Side-chain swaps in a minibinder against a winged helix-turn-helix regulator

The target, a bacterial winged helix-turn-helix transcriptional regulator: MGITATELEILKIVKDKNDMISMKELSSKAGFEIGYTYMLCRSLEKQDCIGFFTRSSCRITARGKSLAR

The starting binder, 83 residues long: SEDELEELLEILADIADAAAKLANSPRLRRLARKVEDAAENDFDPRTVDRLYDEVMEVFDEFYDSGALRAAERRYGRGRRRRR

Predicted complex (target, then binder):
């Protein structure tokens, strides 16, 4: 299925980092509460758009890069 | 490390509290309280692992049911930090 507009906002920030990003940095850059940010990221993970390497940091996948254009 | 566990507990507490409010879930409210208690008093890694699993299981239920997407449509902007 597709990603939401809010999920796309998150995905673009993760793509721009082009490396691992923590939930605190992502929350700050997106302007969302950290719990909401984390839920959006877990939703993106279920759609194979990002991968978590610790329980609180993630990196974009090839599919995520394609969707974020 | 204890610093990473503390950070994770803070994240989990925020998630559980936000989800409890959006879905009006007594189970998530109790879970959020458990996480807050652990963060204040005890960074036992086994407790953190258990709480993490509990939060993620409920998140999975929200995701699979569509409740997360429905809540976002109604109340999504209430979770933005604008500064």
């Amino acid at each position: 299925m597709g990603i939401t507009a809010t999920e796309l906002e998150i995905l673009k920030i993760v793509k721009d980092k082009n490396d691992m990003i923590s939930m605190k940095e992502l929350s700050s850059k997106a302007g969302f509460e950290i719990g909401y940010t984390y839920m959006l990221c877990r939703s993106l993970e279920k759609q194979d758009c990002i991968g978590f390497f610790t329980r609180s940091s993630c990196r974009i996948t090839a599919r995520g890069k394609s969707l974020a254009r | 490390s204890e610093d990473e566990l503390e950070e994770l507990l803070e994240i989990l507490a925020d998630i559980a509290d936000a989800a409890a409010k959006l879905a009006n879930s007594p189970r998530l409210r109790r879970l959020a309280r458990k996480v807050e208690d652990a963060a204040e008093n005890d960074f036992d890694p086994r407790t953190v692992d258990r709480l993490y699993d509990e939060v993620m299981e409920v998140f999975d239920e929200f995701y699979d049911s569509g409740a997360l997407r429905a809540a976002e449509r109604r109340y999504g902007r209430g979770r933005r930090r604008r500064r």

The site centres on the target helix bearing G35, Y38, M39, R42 and K46. Binder helices 1 and 3 cover it and reach target R55, while helix 4 meets target T4 and E7 and the tail runs past target E33. Below, "position" always refers to the binder, and names such as Y38 to the target. The parent sequence is the best design so far. All structures and effects on binding are computed predictions, not measurements.

1. Problem: Tighter or looser binding after swapping L to P at position 8, R to L at position 80 and R to I at position 81? The leucine touches R55, while the arginines pair with E9 and hydrogen-bond to S27 and G31. Solution: Far looser, by prediction, with no reliable placement of the binder. Proline may disrupt helix 1, though the tail swaps could also matter.

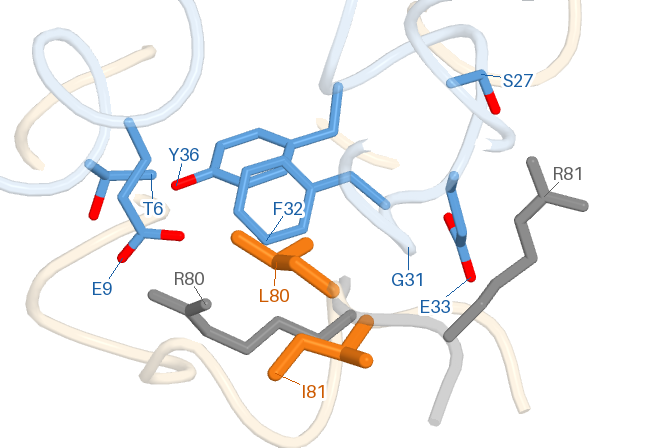
R to L at position 80 and R to I at position 81 near E9 and G31, with old side chains gray, new ones orange and target residues blue. Throughout, dashed lines are the polar contacts of just the one model drawn; a bond that most other predictions lack is treated as absent in the text.

2. Problem: Gain, loss or no change from I to T at position 15, M to D at position 56 and L to R at position 68? The first two rest on Y38, and the third grazes M39. Solution: A predicted loss. Threonine keeps its neighbours, aspartate pairs with R42 and arginine with E7. These salt bridges may not repay the reduced nonpolar cover on Y38.

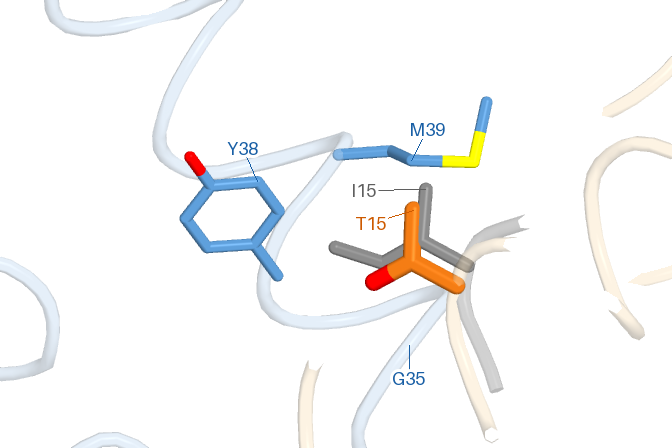
I to T at position 15, beside G35, Y38 and M39.

3. Problem: What is the net effect of F to V at position 59, where the ring lies against M39, R42 and K46? Solution: Essentially none is predicted, and the parent sequence stays. Valine reaches M39 and R42 but not K46, suggesting that the ring is dispensable.

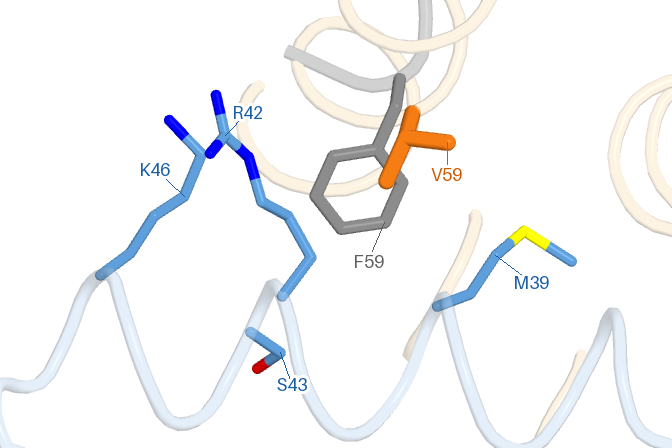
F to V at position 59, beside M39, R42 and K46.

4. Problem: Does a candidate with D to V at position 14 and D to A at position 49 weaken or strengthen the association? The first aspartate touches G35, and the second pairs with R55. Solution: It greatly weakens the predicted association, leaving no trustworthy model of the complex. Removing the charge opposite R55 is a plausible cause, but neither swap is tested alone.

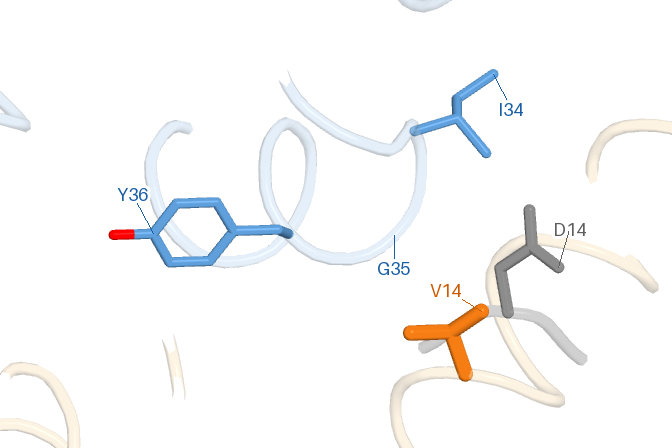
D to V at position 14, near I34, G35 and Y36.

5. Problem: Tighter or looser binding after I to M at position 11, L to F at position 68 and R to H at position 69? Isoleucine contacts M23, I34 and Y38, leucine brushes M39, and arginine pairs with E7. Solution: Looser, as modelled. Methionine trades I34 for S56, phenylalanine covers M39 and L40, and histidine hydrogen-bonds to E7 and S43. Losing the salt bridge may outweigh the added packing.

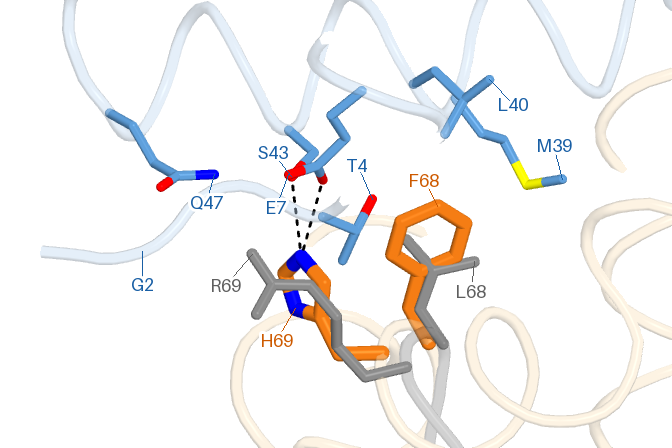
L to F at position 68 and R to H at position 69, near E7, M39 and S43.

6. Problem: Gain, loss or no change from D to S at position 14 and Y to F at position 52? Aspartate touches G35, while tyrosine hydrogen-bonds to R42 and leans on R55. Solution: A predicted gain, and both swaps enter the parent sequence. Serine hydrogen-bonds to the G35 backbone, and phenylalanine keeps only R55. A small hydroxyl side chain may suit the exposed backbone at glycine, though either swap could be responsible.

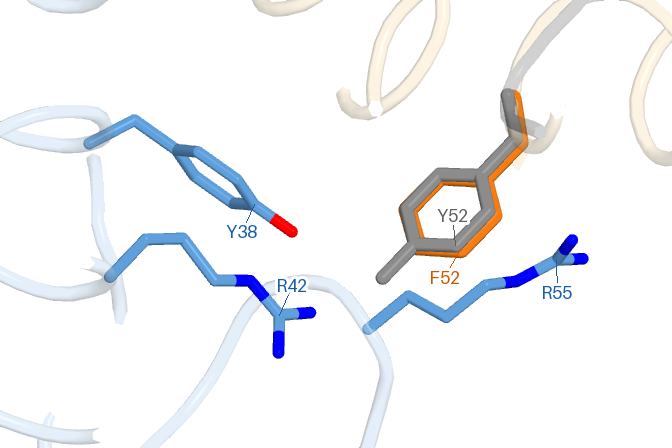
Y to F at position 52, beside Y38, R42 and R55.

7. Problem: What is the net effect of I to N at position 11, F to L at position 59 and E to L at position 72? Isoleucine meets M23, I34 and Y38, phenylalanine spans M39, R42 and K46, and glutamate hydrogen-bonds to T4 and T6. Solution: A net loss in computed binding. Asparagine retains only Y38 and position 59 only R42, while position 72 settles on Y36, M39 and L40. The short, polar asparagine probably suits its nonpolar patch poorly.

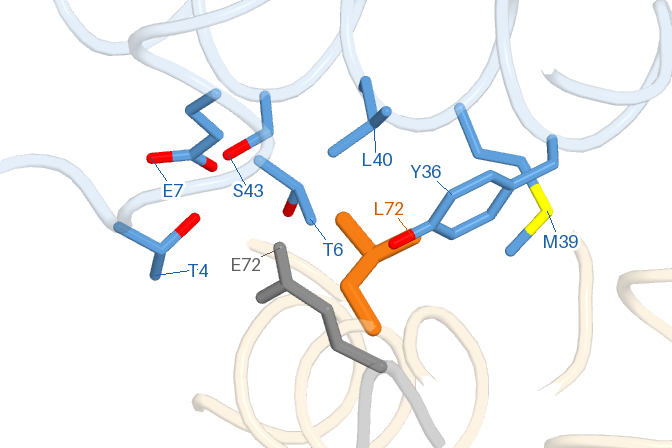
E to L at position 72, among T4, T6, Y36, M39 and L40.

8. Problem: Do L to Y at position 8, I to K at position 15 and D to E at position 49 weaken or strengthen the association? Positions 8 and 49 engage R55, and isoleucine lies on G35, Y38 and M39. Solution: They weaken it sharply in the prediction, and no dependable pose emerges. Burying lysine's charge or crowding R55 could be the reason.

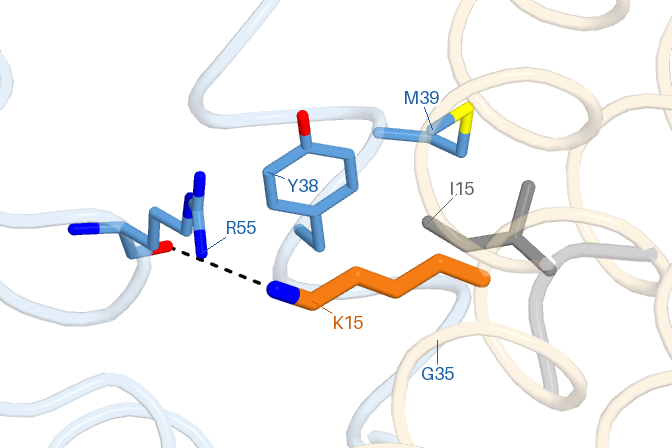
I to K at position 15, near G35, Y38 and M39.

9. Problem: Tighter or looser binding after F to L at position 59, E to I at position 72 and Y to H at position 75? Phenylalanine touches M39, R42 and K46, glutamate bonds to T4 and T6 close to E7, and tyrosine meets Y36. Solution: Tighter, by prediction, and all three carry forward. Leucine keeps R42, isoleucine rests on T4 and L40, and histidine stays on Y36. Replacing a negative charge near E7 with nonpolar packing may be what helps.

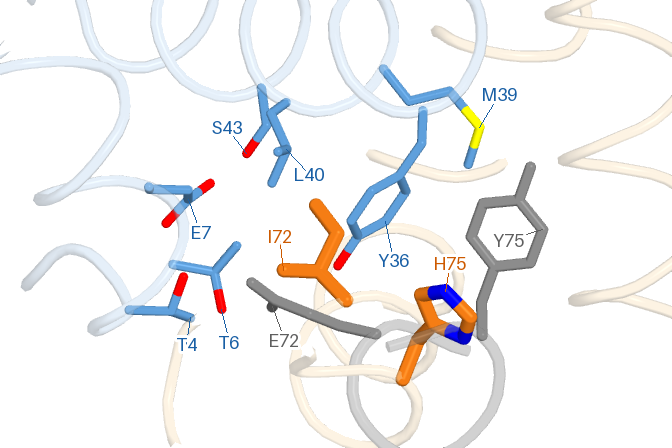
E to I at position 72 and Y to H at position 75, near T4, E7, Y36 and L40.

10. Problem: Gain, loss or no change from L to K at position 68, which sits against M39? Solution: A large predicted loss. Lysine leaves M39 and hydrogen-bonds to S43, and position 72 slips off T4. A polar bond seems a poor substitute for hydrophobic contact here.

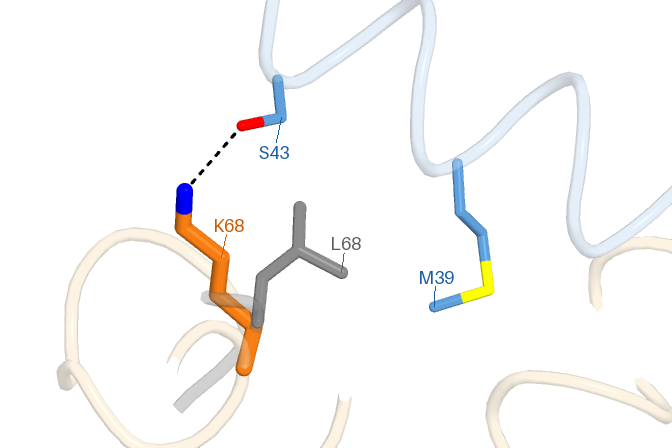
L to K at position 68, beside M39 and S43.

11. Problem: What is the net effect of A to V at position 18, L to A at position 28 and F to L at position 43? Alanine just reaches G35, Y36 and M39, and the others make no lasting target contact. Solution: A net gain in predicted binding, making this candidate the parent sequence. Valine nestles against all three residues, plausibly filling a gap. The other swaps stay off the interface, though they could act through the fold.

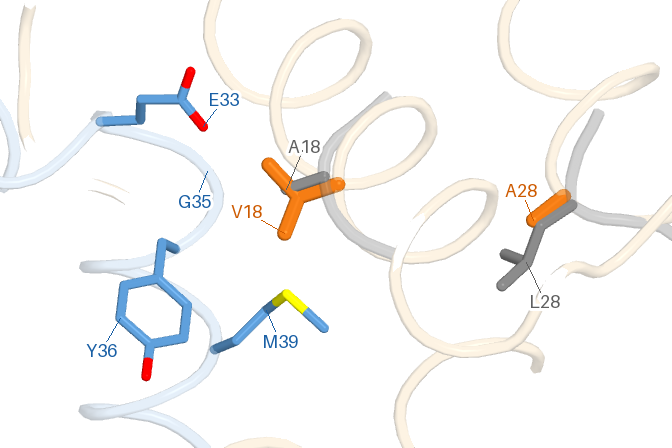
A to V at position 18 and L to A at position 28, shown with G35, Y36 and M39.

12. Problem: Does I to L at position 15, now resting on G35 and Y38, weaken or strengthen the association? Solution: It weakens it in the model. Leucine adds M39, but position 59 loses Y38 and M39, and position 76 loses its backbone hydrogen bond to Y36. The different branching may unsettle the surrounding fit.

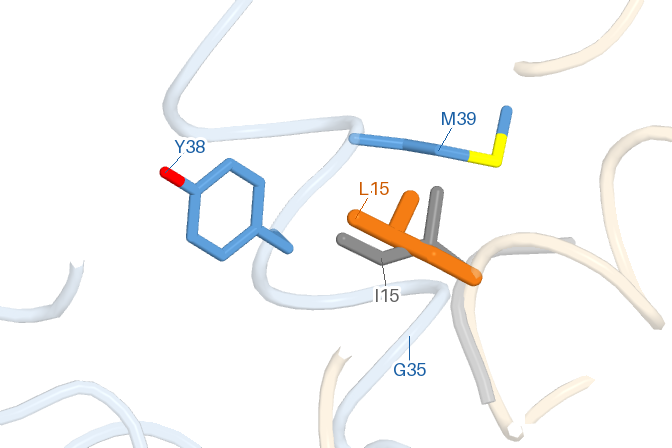
I to L at position 15, beside G35, Y38 and M39.

13. Problem: Tighter or looser binding after L to N at position 68 and R to F at position 81? Leucine covers M39, and arginine lies along S27, S28, G31 and F32. Solution: Looser binding is expected. Asparagine has no stable partner, phenylalanine touches only E33, and position 69 loses its salt bridge to E7. Lost contact at either site could explain it.

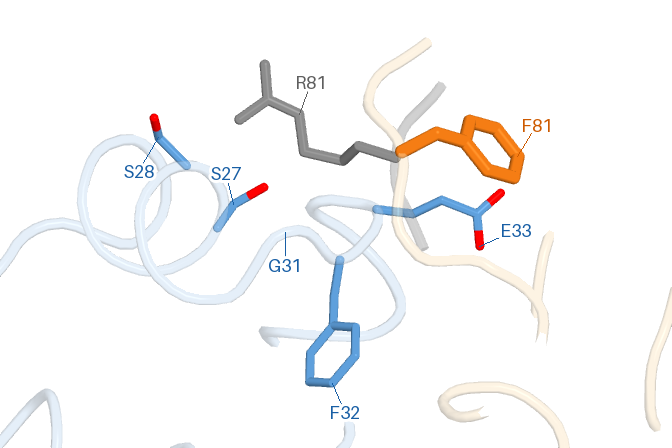
R to F at position 81, near S27, G31, F32 and E33.

14. Problem: Gain, loss or no change from I to M at position 11, which now touches I34 and Y38? Solution: A computed gain, and the swap is kept. Methionine holds both and adds M23 and S56, probably through its longer, flexible chain. Its presence in candidate 5 suggests that companion swaps or a different parent sequence can mask a benefit.

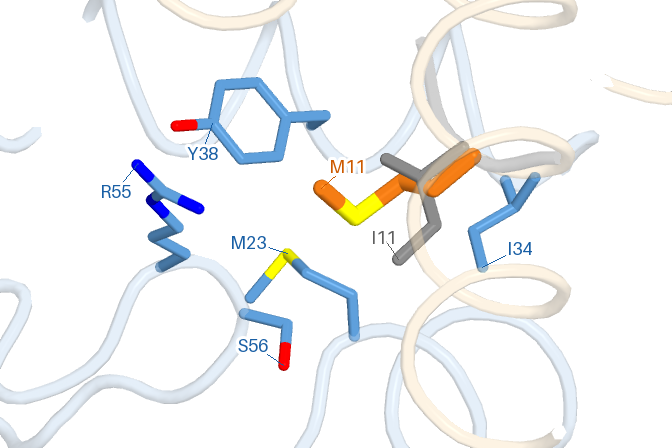
I to M at position 11, among M23, I34, Y38 and S56.

15. Problem: What is the net effect of L to K at position 68 and R to E at position 69? Leucine contacts M39, while arginine bonds to E7 and the G2 backbone. Solution: A net loss in modelled binding. Lysine pairs with E7 and hydrogen-bonds to S43, while glutamate finds no steady partner. The replacement salt bridge apparently cannot make up for the lost contacts.

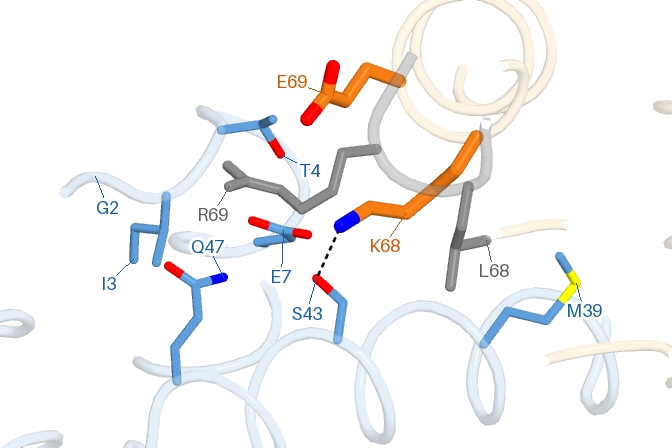
L to K at position 68 and R to E at position 69, near G2, E7, M39 and S43.

16. Problem: Do Y to L at position 63 and S to A at position 65 weaken or strengthen the association? Tyrosine lies against S43 and K46, and serine has no regular target contact. Solution: They are predicted to weaken it. Leucine keeps both neighbours and adds R42, while alanine stays clear. The contacts do not explain this loss.

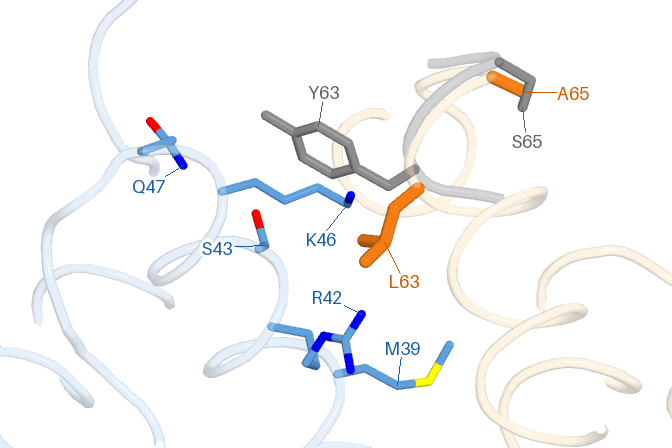
Y to L at position 63 and S to A at position 65, shown with R42, S43 and K46.

The best design carries the swaps of candidates 6, 9, 11 and 14, and is predicted to bind far better than the start, with a confidently modelled interface: SEDELEELLEMLASIADVAAKLANSPRARRLARKVEDAAENDLDPRTVDRLFDEVMEVLDEFYDSGALRAAIRRHGRGRRRRR

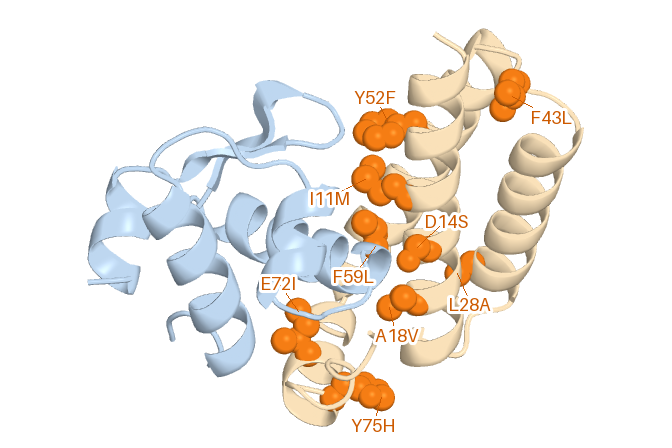
The final complex, with the target pale blue, the binder pale orange and side chains that differ from the start as orange spheres.

The predictions favor nonpolar cover over the target from I34 to L40: methionine at position 11, isoleucine at 15 and leucine at 68, each supported by a single swap. Valine at position 18, isoleucine at 72, serine at 14 and phenylalanine at 52 belong to favorable groups of swaps, while position 59 tolerates smaller nonpolar residues. Around this core, the best model keeps aspartates at positions 49 and 60, facing R55, R42 and K46, and arginines at position 69 and in the tail, facing E7, E9 and E33.

The predictions disfavor lysine at position 68 and even leucine at 15. With less certainty, because the swaps come in groups, they also disfavor proline in helix 1, polar residues at positions 11, 15 and 56, removing the charges at 49 and 69, and replacing the tyrosine at 63.